The surface this binder covers is a patchwork of charge, with acidic side chains in one area, arginines and lysines in another, and some leucines and tyrosines among them. It belongs to an HD/PDEase domain-containing protein from Corynebacterium, and the binder is a helical miniprotein of 93 residues.

Target sequence: MTNFATHPDATIRAAHALAARAHADDVRPGPGGADEPYLRHVERVAEMVEAVGGTPDMIAAALLHDVAEDHPETWESERAGLPADVVKHVEALTKRDGEDYADFVDRAAADERSRAIKLADVRDNHGGLGNLPTDTDAERARVDKLRARYSAALERLERDSGE

Starting binder: QRSSSSSSSRRRRRSRAIVELLDKIMEAFDEFGLDDDIDPTTLYGLSRAKRRLGKDRDSDRRARKVIKKLMRKLKPKNRPAYEALKALQEKEL

Here is the predicted structure of the unmutated complex.
Amino acid sequence: MTNFATHPDATIRAAHALAARAHADDVRPGPGGADEPYLRHVERVAEMVEAVGGTPDMIAAALLHDVAEDHPETWESERAGLPADVVKHVEALTKRDGEDYADFVDRAAADERSRAIKLADVRDNHGGLGNLPTDTDAERARVDKLRARYSAALERLERDSGE
Amino acid sequence: QRSSSSSSSRRRRRSRAIVELLDKIMEAFDEFGLDDDIDPTTLYGLSRAKRRLGKDRDSDRRARKVIKKLMRKLKPKNRPAYEALKALQEKEL
């Protein structure tokens, strides 16, 4: 397990510190339906990107990939202090107003580096669907829609992989 | 009637208003097929907000964060629904 807070690369350390500040109060579903700090999601995505040989800018962008979406004011104030390629990847990984999900996935996949990050992100989200509550018909239907959406995204993102 | 402390009564009233607003926002999402803007964290936040609202000091704050995210996603997809719900938010909260 990589400790990104003490990573040798300064860009990765700075990205991790920013993600930790931005997501400090954010939670997501963890095992057994417990709160999981959002930082753990972006850390798992960054670990996957590192494991497949991602560059420091790609790993930093993985840590930051939801900051523009979830904390747009923080992103706007902080992005000037980041390397241009990190900013480019994060913005390629941020869904635009009016863009449907399939078109967003195709756009993110247009660059191999942002494609690798998006694939890791979808894999983490798909793998975590079992942590969502399914006590009501509405909850079950929403989880089923997400499962279908992420399965389709994985097919698109894995289609021309050199794996 | 014979009230508990004013801060406790105010928190309970705000908590009920927040749950009502969350429900109306999700009805708008369901009615207009806005599923593309829903992710696992948002679904979890909605469920958690409704289960825990009024039960601890952070519940209302976390619920307001979920409302803020959902309203931001609703605005470009259905401006009339956004405007109606924003007016309700301002009136009740």

Every structure here is a computed model, and every binding outcome is a prediction, not a measurement. Each variant mutates the running best, which at first is the starting binder.

Q: Can the variant with Tyr44 to Pro and Pro76 to Val out-bind the running best?

A: No, it is predicted to fall far short. Tyr44 lies against the target's Arg28 and Pro29 and hydrogen-bonds to its Gly33 and Asp35, while Pro76 touches target Asp97. The variant cannot be placed reliably. Proline lacks tyrosine's hydroxyl and may distort the second helix, though either mutation could be responsible.

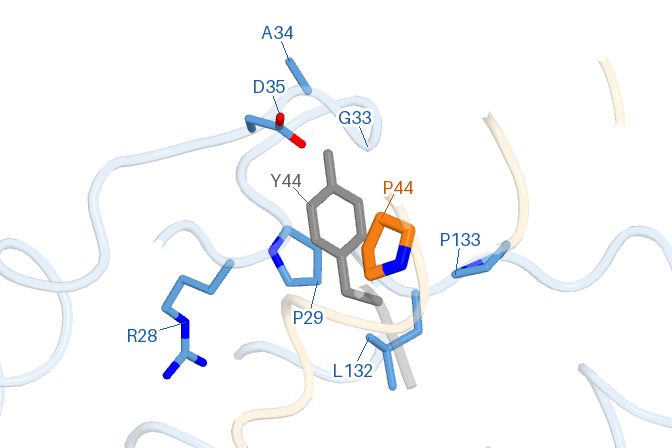
Tyr44 to Pro, with the old side chain gray, the new one orange, and target residues including Arg28, Pro29 and Asp35 blue. Dashes in these pictures mark polar contacts in a single prediction; the text counts only contacts that most of the models share.

Q: Hey, Lys65 to Tyr: good idea or bad idea for binding?

A: Bad idea; predicted binding drops sharply. Lys65, on the third helix, forms a salt bridge with target Asp25, which neutral tyrosine cannot do. No trustworthy arrangement emerges, so the lost charge is only a likely cause.

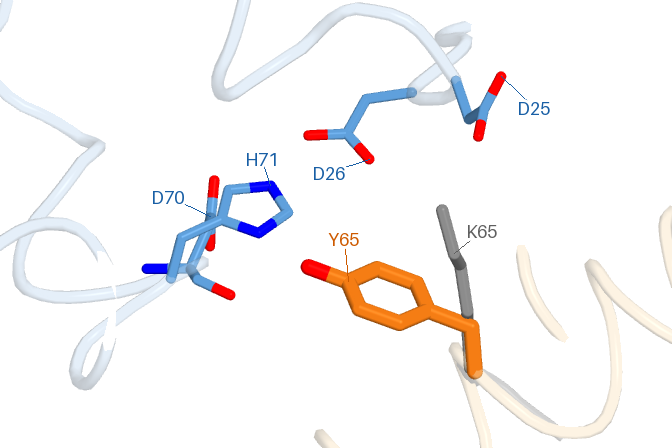
Lys65 to Tyr, overlaid on the earlier pose near target Asp25, Asp26 and Asp70.

Q: Does the Lys73 to Asn variant bind less well than the running best?

A: Yes, less well in the model. Lys73, farther along that helix, pairs with target Glu69. The variant's placement is uncertain, but a short, uncharged asparagine probably gives up that attraction.

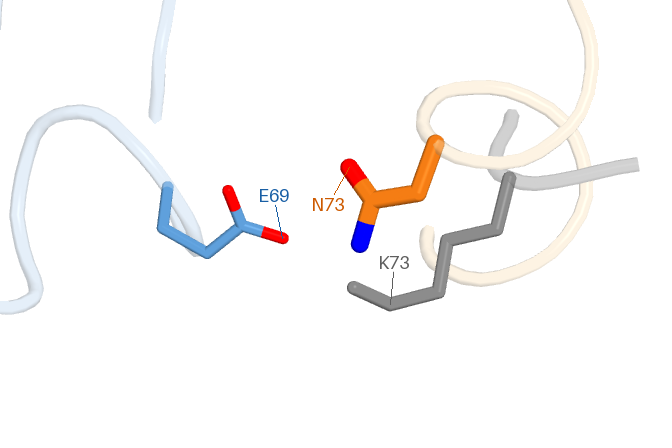
Lys73 to Asn, overlaid on the earlier pose beside target Glu69.

Q: After Tyr44 to Leu, Arg61 to Lys and Lys77 to Asp, how well does this binder bind?

A: Much less well, by prediction. Arg61 pairs with target Asp25, and Lys77 sits near the similarly charged target Lys95. On paper, lysine preserves the attraction and aspartate relieves the repulsion. That casts suspicion on losing Tyr44, although there is no dependable structure to check.

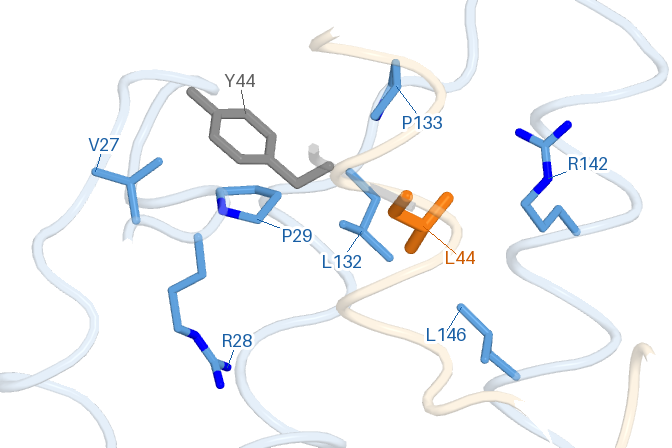
Tyr44 to Leu, with target residues including Arg28, Pro29 and Leu132.

Q: Can Leu43 to Tyr plus Lys50 to Glu out-bind the running best?

A: Yes, by a wide predicted margin, and both mutations carry forward. On the second helix, Leu43 rests against target Leu132 and Arg142, whereas tyrosine meets Arg142 and Leu146. Lys50 has no lasting partner, but glutamate bridges to target Arg142, despite the target's Glu139 nearby. Binder Arg51 also gains a bridge to target Asp135, while binder Asp30 loses its own to Arg142. Offering that arginine both a ring and an opposite charge plausibly helps, but the credit cannot be divided.

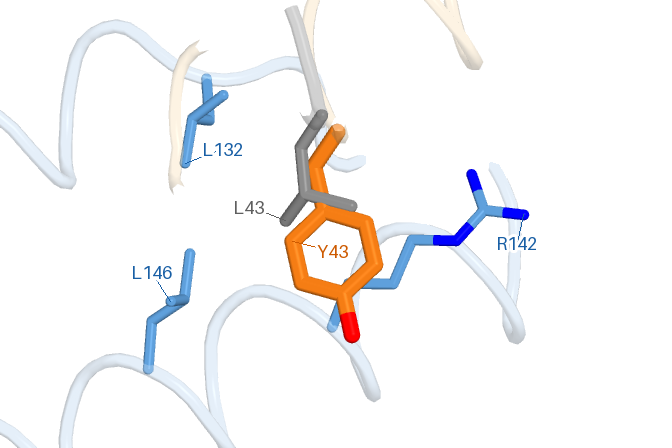
Leu43 to Tyr, with target Leu132, Arg142 and Leu146.

Q: Pro76 to Ala: good idea or bad idea for binding?

A: Neither, really. Predicted binding holds steady, and proline stays. Alanine gives up proline's contact with target Asp97, and neighboring binder Lys77 leaves target Gly98, suggesting that these contacts contribute little.

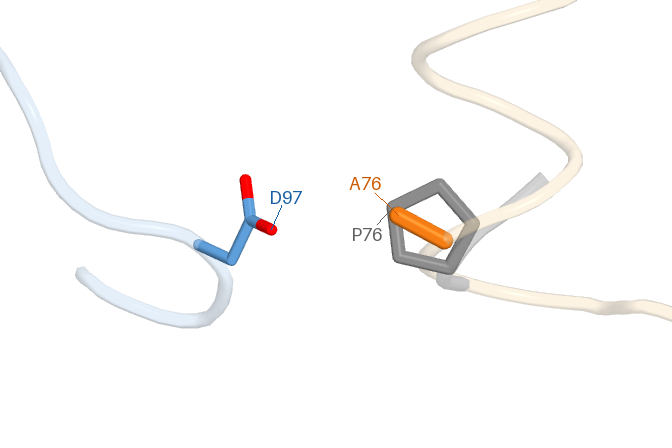
Pro76 to Ala, beside target Asp97.

Q: Does the variant with Ser4 to Asp and Arg62 to Asn bind less well than the running best?

A: Yes, its computed binding is weaker. Binder position 4 has no consistent target contact either way. Arg62 forms a salt bridge with the target's Asp35 that asparagine does not replace, making it the likelier source of the drop.

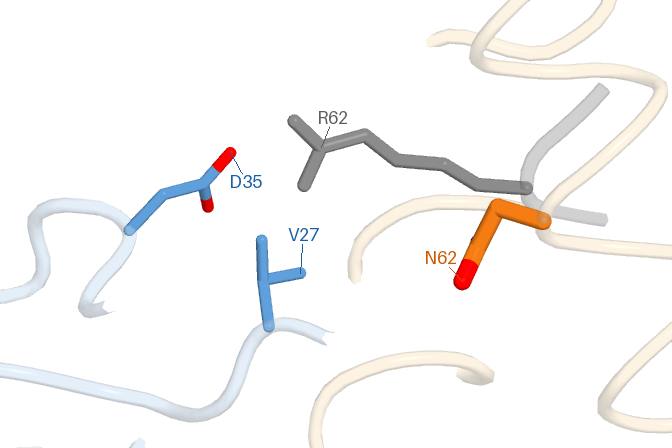
Arg62 to Asn, with target Val27 and Asp35.

Q: After Ser47 to Thr and Arg48 to Asp, how well does this binder bind?

A: It is expected to bind far less well. Threonine keeps serine's place against target Pro133 and Glu139, but hydrogen-bonds to Arg142 instead of Glu139. Arg48 only grazes target Asp35, and aspartate loses even that. Binder Tyr44 also loses its hydrogen bonds to the target backbone, perhaps because the new negative charge is unwelcome near that Asp35.

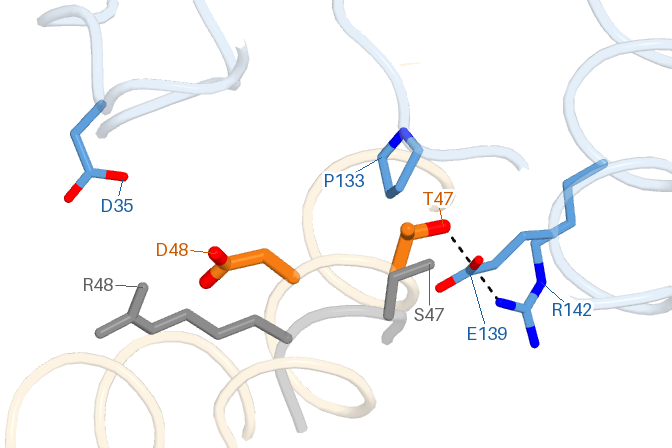
Ser47 to Thr and Arg48 to Asp, with target Asp35, Pro133, Glu139 and Arg142.

Q: Can the variant with Met26 to Glu, Pro40 to Leu and Leu46 to Ile out-bind the running best?

A: Yes, the prediction says it can, so all three are kept. On the first helix, Glu26 bridges to target Arg142, where methionine has no steady partner. Early in the second helix, Pro40 touches target Leu146 and Tyr150, while leucine spreads across Pro29, Asn125, Leu129, Leu132 and Tyr150. Ile46 leans on target Arg142 as its predecessor does, and binder Asp30 finds target Lys145. Charge pairing and fuller coverage of a mostly hydrophobic patch may both contribute.

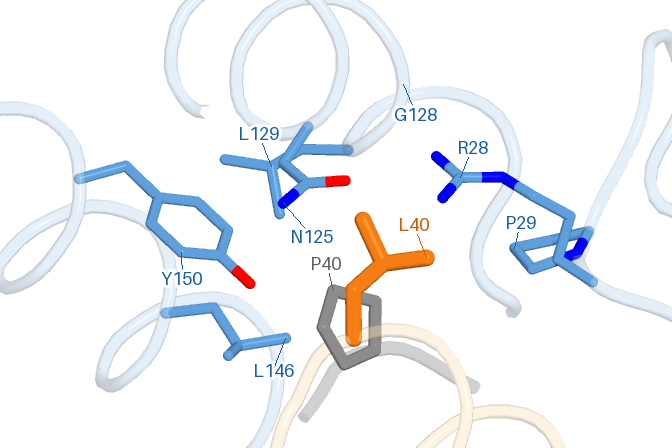
Pro40 to Leu, among target residues including Pro29, Asn125, Leu129 and Tyr150.

Q: Hey, Glu26 to Leu with Arg72 to Lys: good idea or bad idea?

A: Bad idea; modeled binding drops. Leucine loses the salt bridge to target Arg142 and hardly reaches it. Arg72 hydrogen-bonds to the backbone of target Glu69 and rests on the target's Pro72, whereas the shorter lysine just brushes Glu69. Either loss could matter.

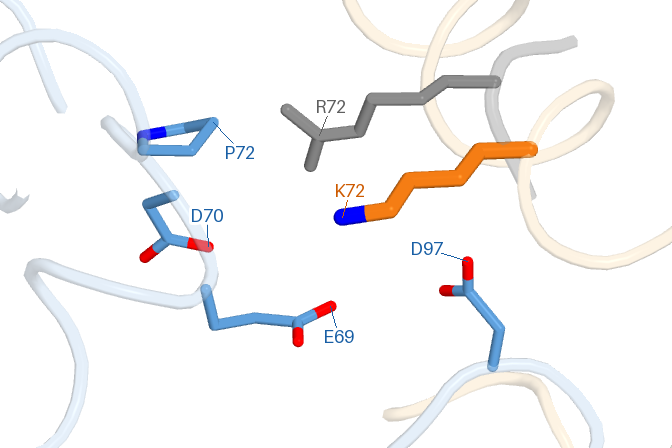
Arg72 to Lys, with target Glu69, Asp70, Pro72 and Asp97.

Q: Does the variant with Ile38 to Glu and Tyr43 to Leu bind less well than the running best?

A: Yes, far less well in the prediction. Ile38, in the loop before the second helix, hydrogen-bonds through its backbone to target Arg149. Glutamate instead lands beside the target's acidic Glu69 and Asp70. The binder shifts, and its own Asp35 loses hold of target Lys145 and Arg149. Since Leu43 retains tyrosine's packing partners, charge repulsion seems the better explanation.

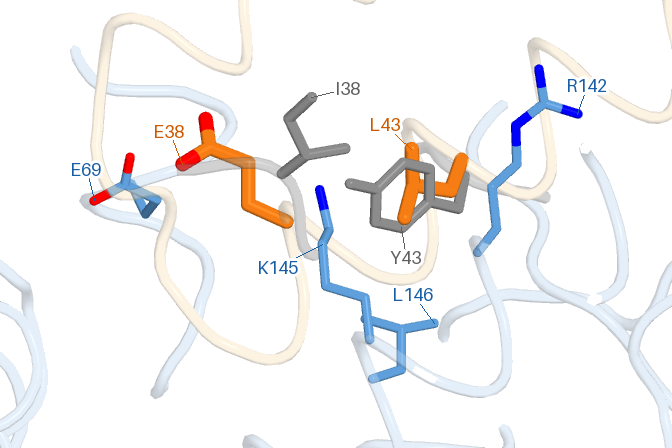
Tyr43 to Leu and Ile38 to Glu, with target Glu69, Arg142, Lys145 and Leu146.

Q: After Tyr44 to Ala, Arg51 to His and Pro76 to Glu, how well does this binder bind?

A: Far less well, according to the model, which finds no convincing way to seat it. Alanine cannot reproduce Tyr44's packing and hydrogen bonds. Histidine is a poor substitute in Arg51's bridges to target Asp135 and Glu139, and glutamate would put a like charge where Pro76 meets target Asp97. Any of these could hurt.

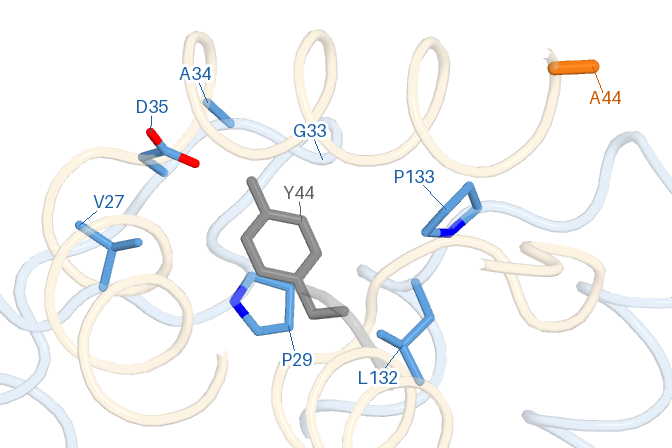
Tyr44 to Ala, overlaid on the earlier pose near target Pro29, Gly33 and Asp35.

Q: Can the Ser47 to Asn variant out-bind the running best?

A: No, its predicted binding falls far short. Serine nestles against target Pro133 and hydrogen-bonds to target Arg142, while asparagine holds on to neither. The binder moves, and its Leu40 leaves target Leu132 and Tyr150. This spot may have little room for a larger side chain.

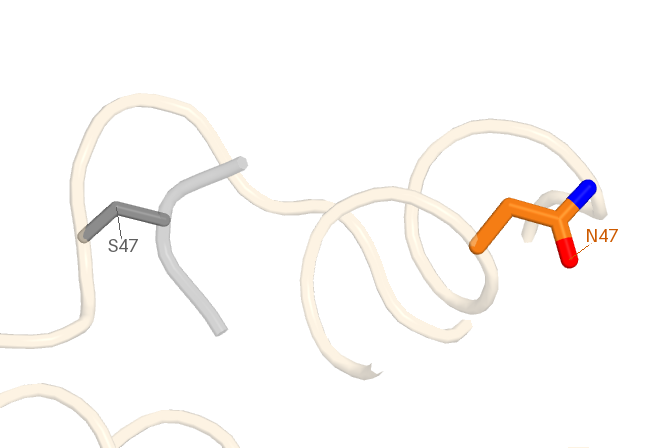
Ser47 to Asn, with the old binder overlaid on the new pose and no target residue near enough to draw.

Q: Thr41 to Ala: good idea or bad idea for binding?

A: Good idea; predicted affinity rises, and this becomes the running best. Threonine presses against target Arg28 and Tyr38, while alanine only skims those and Val27. The contacts do not explain the gain, though alanine's preference for helices might steady the second helix.

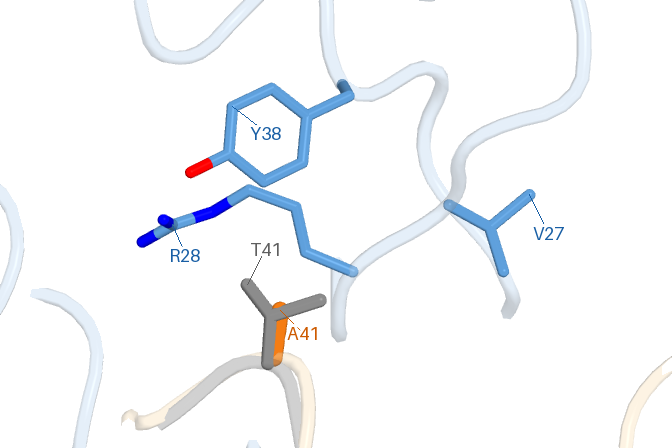
Thr41 to Ala, with target Val27, Arg28 and Tyr38.

Q: Does the variant with Glu26 to Leu and Leu40 to Gln bind less well than the running best?

A: Yes, it is predicted to be weaker. Position 26 again loses its bridge to target Arg142. Glutamine keeps much of Leu40's packing and adds hydrogen bonds to target Asn125 and Tyr150, but these may not repay the cost of taking a polar group out of water.

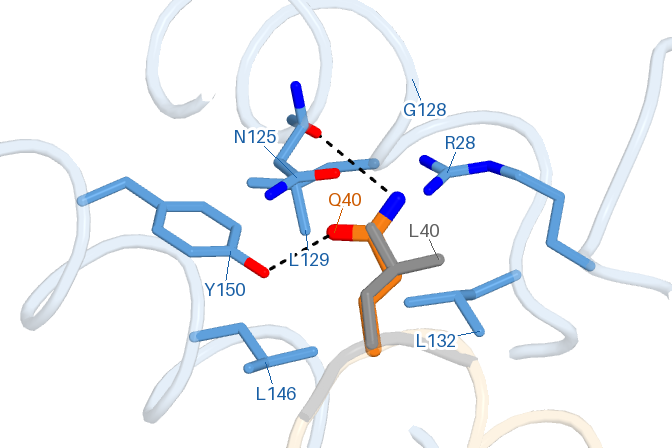
Leu40 to Gln, among target residues including Asn125, Leu132, Leu146 and Tyr150.

Q: After Glu26 to Leu, Leu40 to Gln and Tyr44 to Gln, how well does this binder bind?

A: Far less well than the running best, by prediction. Only position 44 differs from the previous variant, so the steeper fall points there. Gln44 still touches target Arg28 and Pro29 and bonds to the side chain of target Asp35. It loses tyrosine's hydrogen bonds to the target backbone and its contact with target Leu132, which suggests that the ring's size and reach matter.

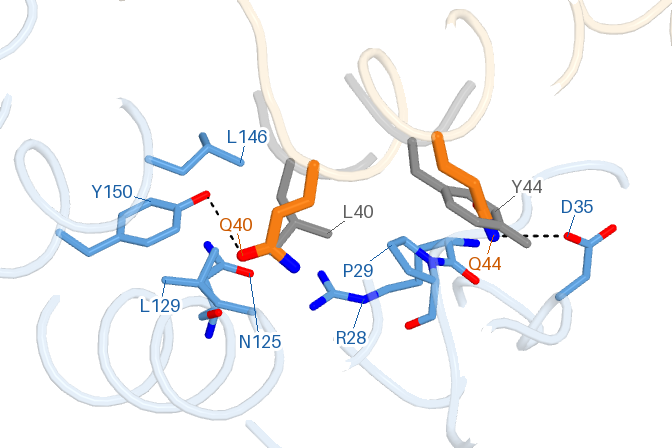
Leu40 to Gln and Tyr44 to Gln, with target residues including Arg28, Pro29, Asp35 and Tyr150.

Q: Can the Asp30 to Ala variant out-bind the running best?

A: No, the prediction is roughly a tie, so aspartate stays. Alanine forfeits the salt bridge to target Lys145, while binder Ser47 gains contact with target Glu139. That bridge appears dispensable.

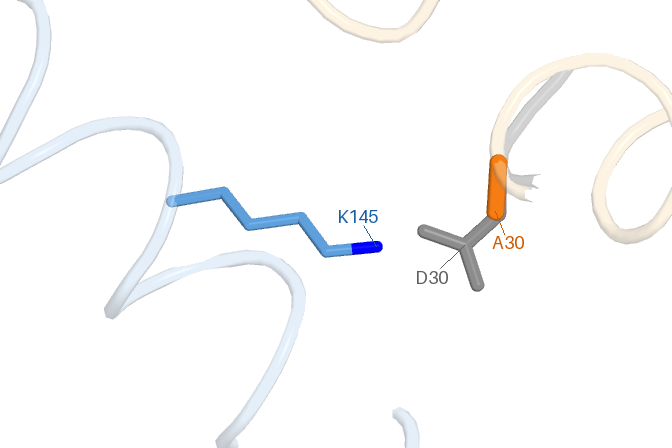
Asp30 to Ala, beside target Lys145.

Q: Hey, Arg51 to Lys: good idea or bad idea for binding?

A: Neither, really. Computed binding holds steady, and arginine remains. Lysine likewise lies against target Pro133 and bridges to Asp135 and Glu139, so either long, positive side chain seems to serve.

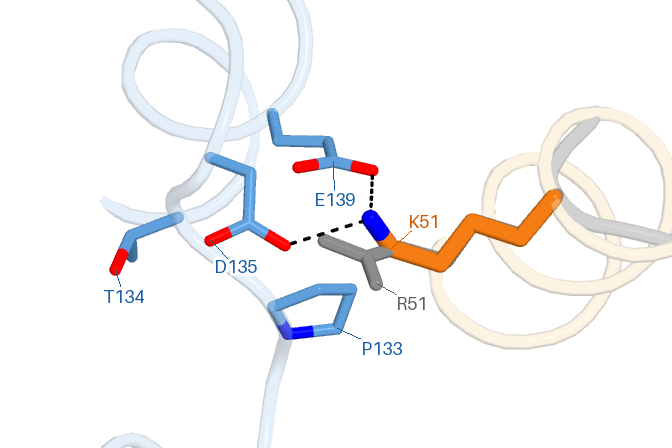
Arg51 to Lys, with target Pro133, Asp135 and Glu139.

The best design overall carries Met26 to Glu, Pro40 to Leu, Thr41 to Ala, Leu43 to Tyr, Leu46 to Ile and Lys50 to Glu. It is predicted to bind far better than the starting binder, with a confidently modeled interface.

Final sequence: QRSSSSSSSRRRRRSRAIVELLDKIEEAFDEFGLDDDIDLATYYGISRAERRLGKDRDSDRRARKVIKKLMRKLKPKNRPAYEALKALQEKEL

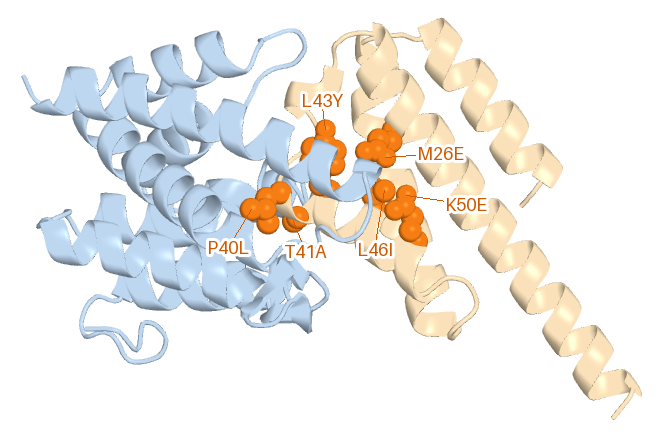
The whole final complex, with the target pale blue, the binder pale orange and side chains that differ from the start as orange spheres.

For this target, the predictions favor an interface centered on the binder's second helix. They prefer leucine at 40, against the target's Leu132, Leu146 and Tyr150, and tyrosine at 44, reaching the backbone of target Gly33 and Asp35. Small residues suit positions 41 and 47, with alanine at the first and serine at the second. Around target Arg142, the favored arrangement combines the binder's acidic Glu26 and Glu50 with packing from Tyr43 and Ile46. These four, like Leu40, arrive in combined mutations, so their individual worth is unresolved.

The predictions also favor positive side chains facing the target's acids: binder Lys65 and Lys73, probably Arg62, and either arginine or lysine at 51. In the loop, binder Asp35, Asp36 and Asp37 pair with target Lys145, Arg149 and Lys95, though no variant mutates them. Binder positions 30 and 76 tolerate alanine.

The changes to avoid, on this modeled evidence, are replacing Tyr44, enlarging Ser47 and removing the third helix's salt bridges. Acids at binder positions 38 and 48 also look risky, because the nearby target surface is already negative.